Client: The target is a PemK/MazF family toxin from a Bacteroidota type II toxin-antitoxin system: MVINQYDVALVSSEPTAGGDVRPPRPCVIISPNEMNRQVDTLVVAPMTVTSKSYPSRVPVRSNGHTGWVVLDQIRTVDRQQVSQVLGRLSQDETDEIKQVIKELFVD

My starting binder is this nanobody: QVQLVESGGGLVQAEGSLRLSCLVSGDISSTALLGWYRQAPGKQREFVARIRSEDYILYADSVRGRFTISKDNSKKTLYLQMGSLQPEDTAVYYCRLFDGDAYWGQGTQVTVSS

Computed backbone of the complex, before any changes:
């Protein structure tokens, strides 16, 4: 499966200590393609259907759904946790994500 | 369909003030991000200010303390109060709305003479 930066993907959570399996959650692939091709881990931001407009959140219209990219919850996941690539964010959406990442972590 | 129309630009002397307005028309999501950008001649468009709510306002370093962004949801209008203007603030100022798609106004010229 090819996984590219700014793809929207279904990402499984790790099982709990009790062995429970949680439903996969949509996430945006944040890691650059050089990393995505070479390492077994990915950096992702989860998506949610509703949110307040916190400084760390970006509204999107991915795959016909209005939602939010949650940049305050960026985390690493194992590549094998990705079960499906659902689509890609638009250029306008990726441009806004880049700006917010800059605001949060660089500036 | 969203449309944005800026107004309030003009020629002003250094240390002067201007107030820009942006009228937003169409169906606007309550979560849309509203902001101001500017483009000086020969330069790339740069961020000026964004408002998510009265509690979540961001300014570029170059304008912090001199510019104030605000909005009036009942009038569907975004404002930029610009004070202590300097010649380097000379640019075309653009209103922007982002709700997953980016919408831009036509721009309004601000010229600050020395």
């Amino acid at each position: 499966m090819v996984i590219n930066q700014y793809d929207v993907a279904l990402v499984s959570s790790e099982p709990t200590a009790g062995g429970d399996v949680r439903p996969p959650r949509p996430c945006v692939i944040i890691s650059p393609n050089e990393m995505n091709r070479q390492v077994d881990t990915l950096v992702v931001a989860p998506m949610t259907v509703t949110s307040k407009s916190y400084p760390s959140r970006v509204p999107v219209r991915s795959n016909g759904h209005t939602g939010w990219v949650v940049l305050d919850q960026i985390r690493t996941v194992d590549r094998q946790q990705v079960s499906q690539v659902l689509g890609r964010l638009s250029q306008d959406e990726t441009d806004e994500i880049k700006q917010v990442i800059k605001e949060l972590f660089v500036d | 369909q969203v449309q944005l129309v800026e107004s309030g630009g003009g020629l002003v002397q250094a240390e002067g003030s201007l107030r820009l307005s942006c009228l937003v028309s169409g169906d606007i999501s309550s979560t849309a991000l509203l902001g101001w950008y500017r483009q000086a001649p020969g330069k790339q468009r740069e961020f000026v200010a964004r408002i998510r709510s009265e509690d979540y306002i961001l300014y570029a370093d170059s304008v912090r303390g001199r510019f104030t962004i605000s909005k009036d949801n009942s009038k569907k209008t975004l404002y930029l109060q610009m004070g202590s203007l300097q010649p380097e603030d000379t640019a075309v100022y653009y209103c922007r709305l982002f709700d997953g798609d980016a919408y831009w106004g036509q721009g309004t010229q601000v010229t600050v003479s020395s």

Where does it sit?

Consultant: Numbering runs sequentially along each chain, not by an antibody scheme. CDR2 meets the target's S53–P55 loop and helix residues E96 and E103. CDR1 lies against target P59 and W68, while CDR3 spans the target's V58–R61 stretch and acidic D92, E93 and E96. The structures and effects on binding are all computed estimates, untested by experiment.

Client: What do T31A, F98Y and G100F do together?

Consultant: This variant scores above the start and becomes the current lead. Binder A31 keeps target W68 and adds P59, Y98 hydrogen-bonds to the target's P59 backbone, and F100 rests on target P59, V60, R61 and T66. Binder D99 loses its salt bridge to target R61. No single change can take the credit.

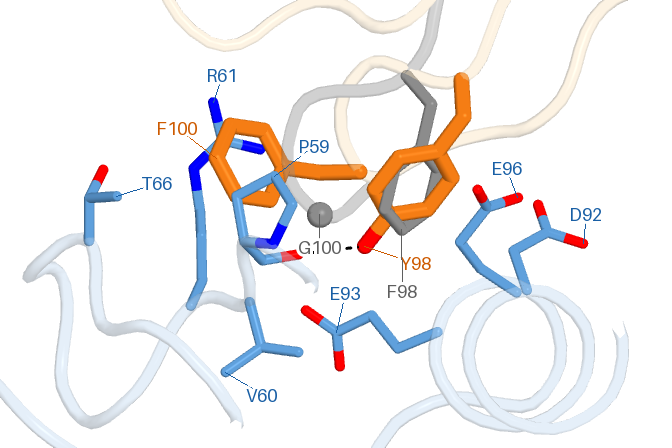
F98Y and G100F, with old side chains gray and new ones orange, near target P59, R61 and E96 in blue. Each close-up shows one of several predicted models, with close polar atoms joined by dashes; the text counts only contacts that most of the models share.

Client: And F100G?

Consultant: It scores above the current lead and replaces it, carrying T31A and F98Y forward. Glycine only grazes the target, but binder Y98 gains packing on target V58 and D92, and binder D101 pairs with target R61. Removing the ring may let neighboring residues settle better.

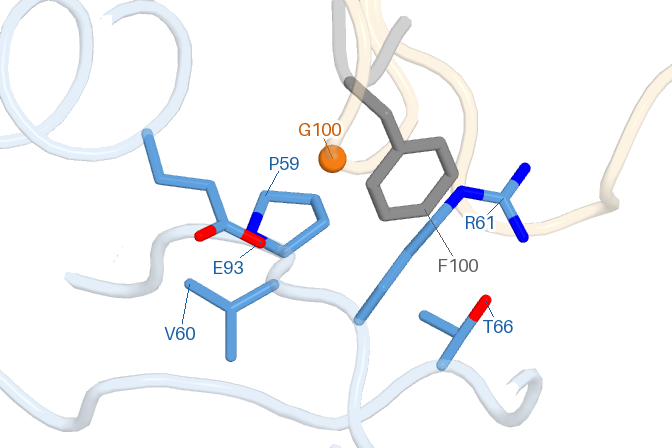
F100G beside target P59, V60, R61 and T66.

Client: What about R50K, Y56W and G100T?

Consultant: The variant scores far below the current lead, with no reliable placement on the target. Binder R50 had bridged target E96 and E103, and binder Y56 had covered the target's S53–P55 loop. Lysine may span two acids less well than arginine, but any of the changes could be responsible.

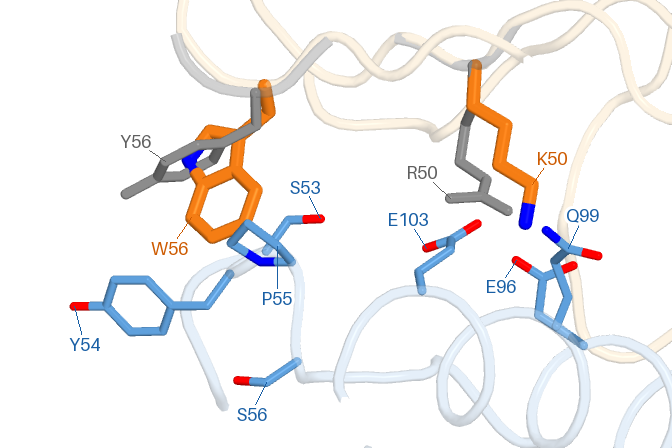
Y56W and R50K laid onto the earlier pose, near target Y54, P55, E96 and E103.

Client: How do S29Q and Y98H fare?

Consultant: They score below the current lead. Binder Q29 gains a hydrogen bond to target T66, and H98 one to the target's D92 backbone. However, the smaller ring loses the tyrosine's packing on target V58, P59, D92 and E93, which plausibly outweighs those bonds.

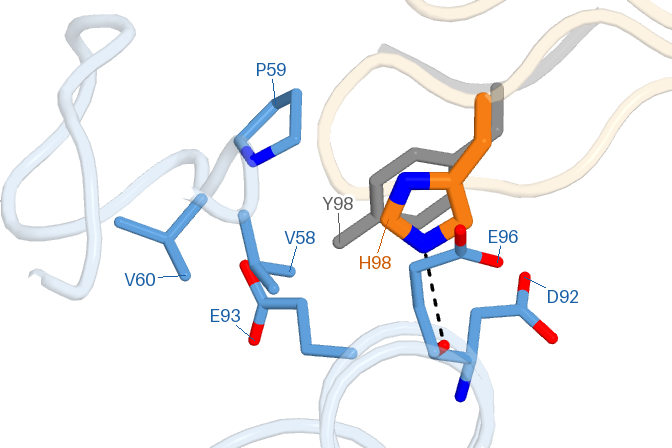
Y98H among target V58, P59, D92 and E96.

Client: R52I, Y98N and D101E?

Consultant: That combination scores far below, and its position is uncertain. It removes binder R52's hydrogen bonds to target S53 and the Y54 and R57 backbone, which isoleucine's side chain cannot make. It also removes the ring at binder position 98, so the causes are mixed.

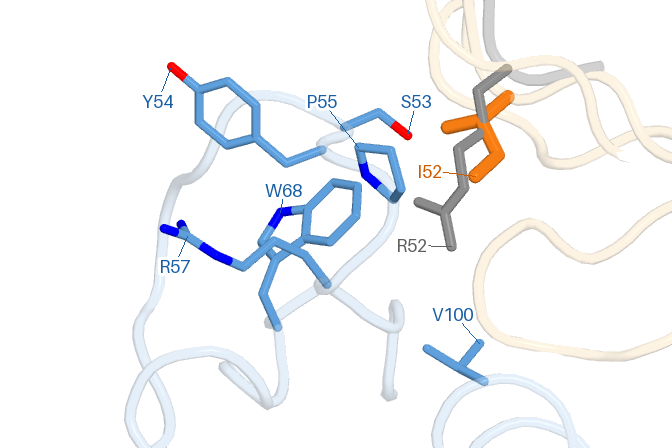
R52I laid onto the earlier pose, beside target S53, Y54, P55 and R57.

Client: What happens with R50Y and Y98R?

Consultant: The pair scores far below the current lead and yields no trustworthy pose. Tyrosine cannot reproduce binder R50's salt bridges. Arginine at 98 might seem suited to the target's acids, but it replaces a ring that also covers nonpolar target V58 and P59.

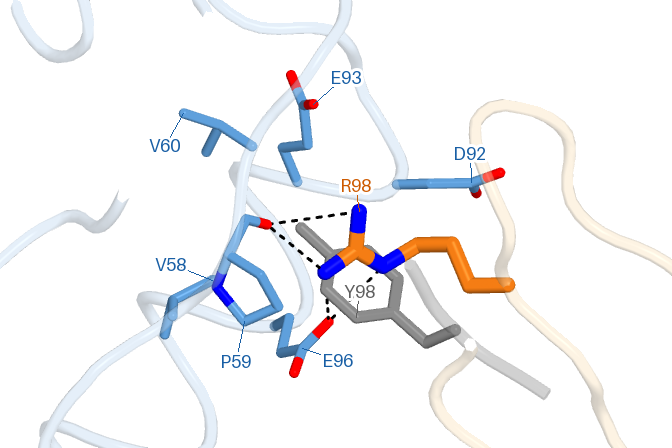
Y98R near target V58, P59, D92 and E93.

Client: And Y98N alone?

Consultant: It scores far below, without a dependable pose. This isolates binder position 98: small, polar asparagine probably cannot fill the space that tyrosine occupies between the target's strand and helix.

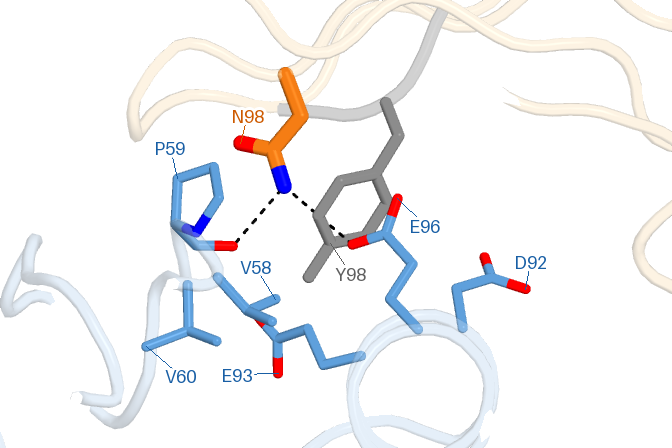
Y98N among target V58, P59, E93 and E96.

Client: What does R50L do?

Consultant: This single change scores far below the current lead, leaving the binder's placement unresolved. Leucine has neither the charge nor the hydrogen-bond donors to engage target E96 and E103, suggesting that binder R50's salt bridges are an anchor.

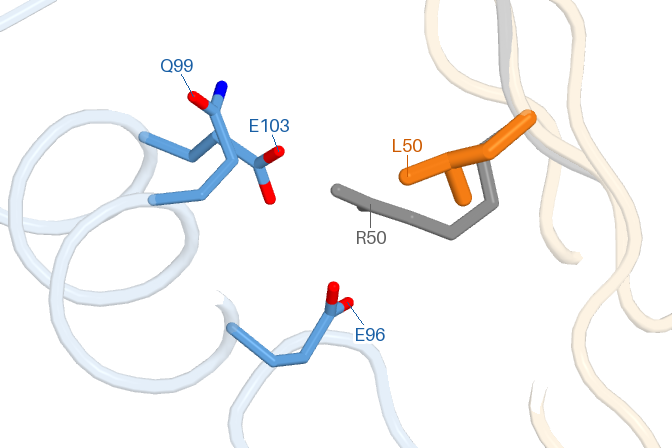
R50L laid onto the earlier pose, facing target E96, Q99 and E103.

Client: How about G100I?

Consultant: It scores below the current lead. Isoleucine presses against target P59, V60, R61 and E93, which glycine only brushes. But binder Y98 loses target D92, and binder D101 loses its salt bridge to target R61. As with phenylalanine, bulk here seems to gain contacts at its neighbors' expense.

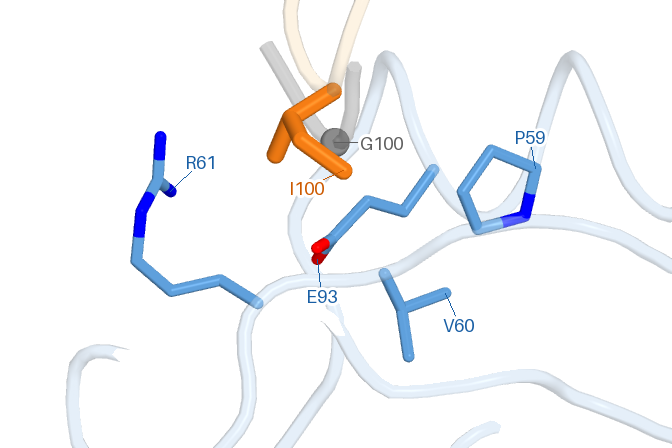
G100I beside target P59, V60, R61 and E93.

Client: R50S with D99Y?

Consultant: Together they score far below, with no convincing pose. Both remove charges that form salt bridges in the current lead: binder R50 with target E96 and E103, and binder D99 with target R61. Given R50L, losing the arginine could suffice, so D99's importance stays open.

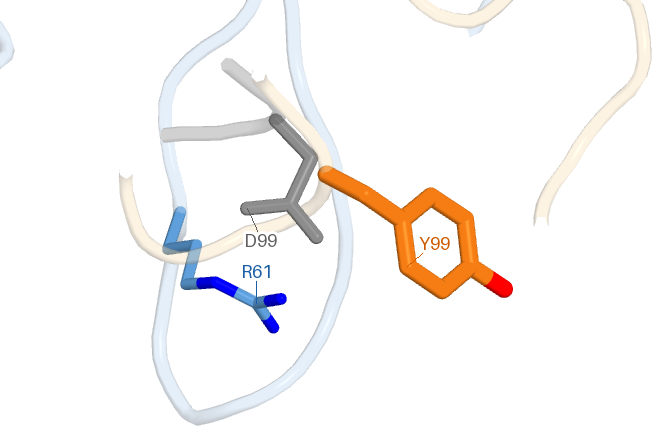
D99Y laid onto the earlier pose, next to target R61.

Client: What of R52V, Y56F and L58T?

Consultant: This variant scores far below the current lead and cannot be placed reliably. Binder R52 and Y56 had shared the target's S53–P55 loop, while binder L58 lay on target E103. Losing arginine's hydrogen bonds is a plausible cause, though it is not isolated.

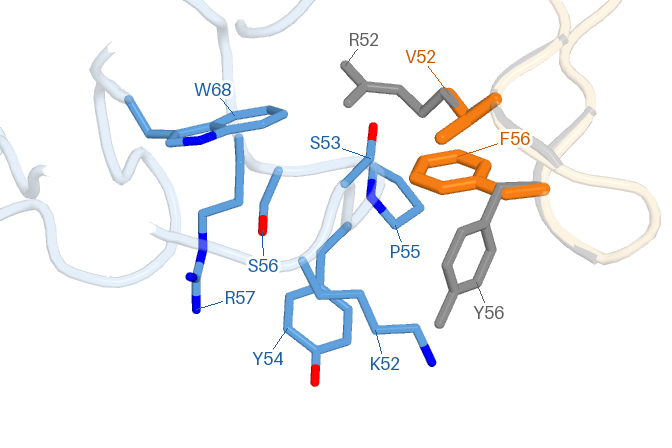
R52V and Y56F laid onto the earlier pose, along target S53, Y54, P55 and R57.

Client: And R96T, Y98F and G100N?

Consultant: They score far below, and the modeled arrangement is too uncertain to read new contacts. Threonine cannot keep binder R96's salt bridge to target E96, and asparagine may restrict the loop at 100. Phenylalanine at 98 is a weaker suspect, since it packs well in the starting design.

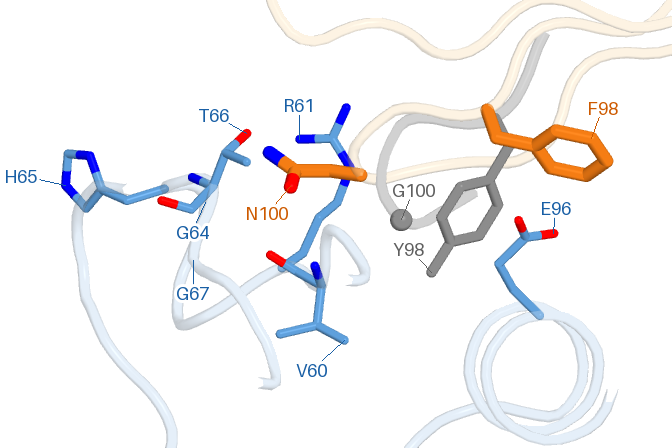
Y98F and G100N laid onto the earlier pose, near target V60, R61, T66 and E96.

Client: What does S29R bring?

Consultant: It scores about level with the current lead, which stays. Serine hardly reaches target T66, whereas arginine hydrogen-bonds to it and lies against target R61. That puts two positive charges together, and binder A31 loses target P59, so gains and costs may cancel.

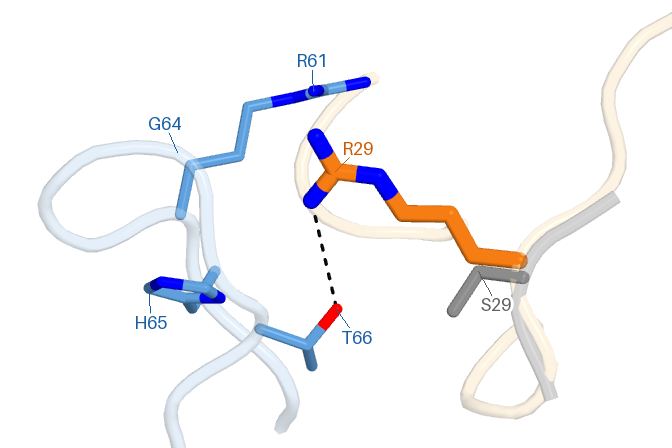
S29R near target R61 and T66.

Client: L33N, L58I and D101E?

Consultant: These score below the current lead. Binder I58 still touches target E103, and binder E101 still pairs with target R61. Binder N33 trades packing on target P59 for a hydrogen bond to target E96. Binder A31 also loses target P59, and binder R52 and Y56 stop packing against target Y54. Reduced packing may explain the drop.

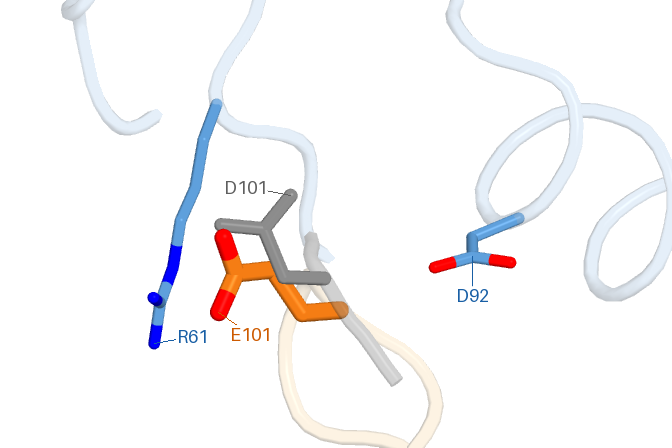
D101E with target R61 and D92.

Client: How do L58Y and Y98F compare?

Consultant: The variant scores above the current lead and takes its place. Binder Y58 keeps the contact with target E103 and reaches target D107 with a hydrogen bond. Binder F98 gives up the bond to the target's P59 backbone but retains the ring's packing, so that hydroxyl appears dispensable. Binder F47 also gains target Q99. The two changes' shares cannot be separated.

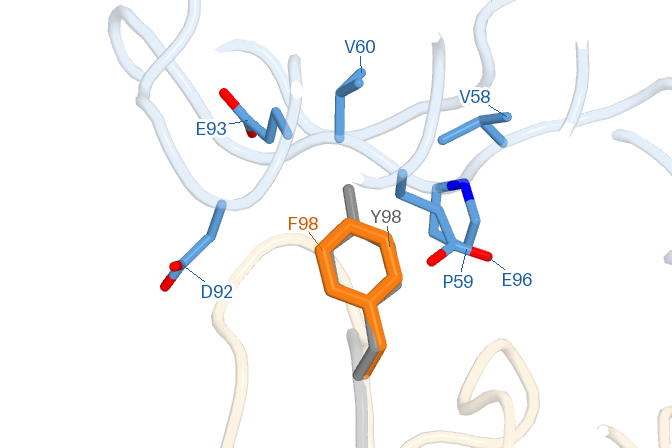
Y98F among target V58, P59, D92, E93 and E96.

Client: What about L33V, Y58N and R96W?

Consultant: They score far below the current lead, with no credible pose. The changes shorten the side chain against target P59, remove the tyrosine reaching target D107, and put a bulky neutral ring where arginine paired with target E96. Each could contribute.

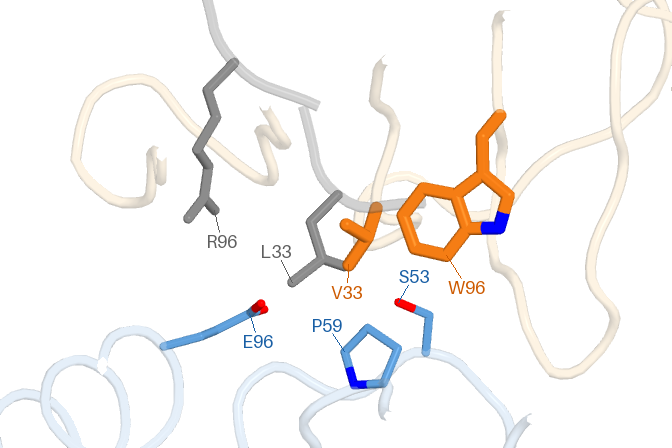
L33V and R96W near target S53, P59 and E96.

Client: And Y56A with R96Y?

Consultant: That pair scores far below the current lead. Binder A56 only skims target P55, where tyrosine covered the loop. Binder Y96 touches and hydrogen-bonds to target E96 but offers no countercharge, and binder Y58 loses its bond to target D107. Lost packing and lost charge pairing may both matter.

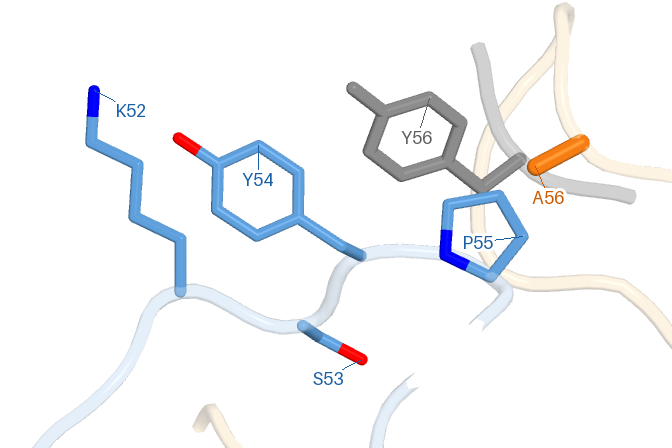
Y56A beside target S53, Y54 and P55.

Client: Which design comes out best overall?

Consultant: The one from the L58Y and Y98F variant: QVQLVESGGGLVQAEGSLRLSCLVSGDISSAALLGWYRQAPGKQREFVARIRSEDYIYYADSVRGRFTISKDNSKKTLYLQMGSLQPEDTAVYYCRLFDGDAYWGQGTQVTVSS

It scores far above the start, and its predicted interface is confident. Because binder positions 98 and 100 return to their original residues, its only net changes are T31A and L58Y.

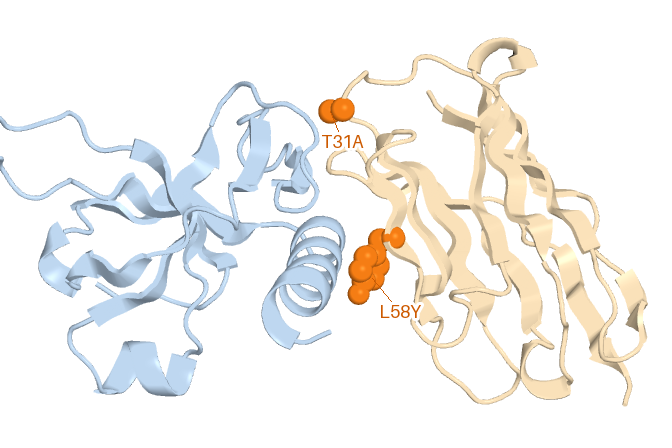
The final complex, with the target pale blue, the binder pale orange and side chains that differ from the start as orange spheres.

Client: So what does this target want from a binder?

Consultant: The predictions favor arginine at binder position 50, facing target E96 and E103, and phenylalanine or tyrosine at 98, between the target's strand and helix. They also favor glycine over bulky side chains at 100. Single changes support the importance of these three positions.

Combined changes suggest keeping binder R96 against target E96, binder R52 and Y56 on the target's S53–P55 loop, nonpolar binder A31 and L33 against target P59, and binder Y58 within reach of target D107. The predictions disfavor removing the interface arginines or exchanging broad packing for an isolated hydrogen bond.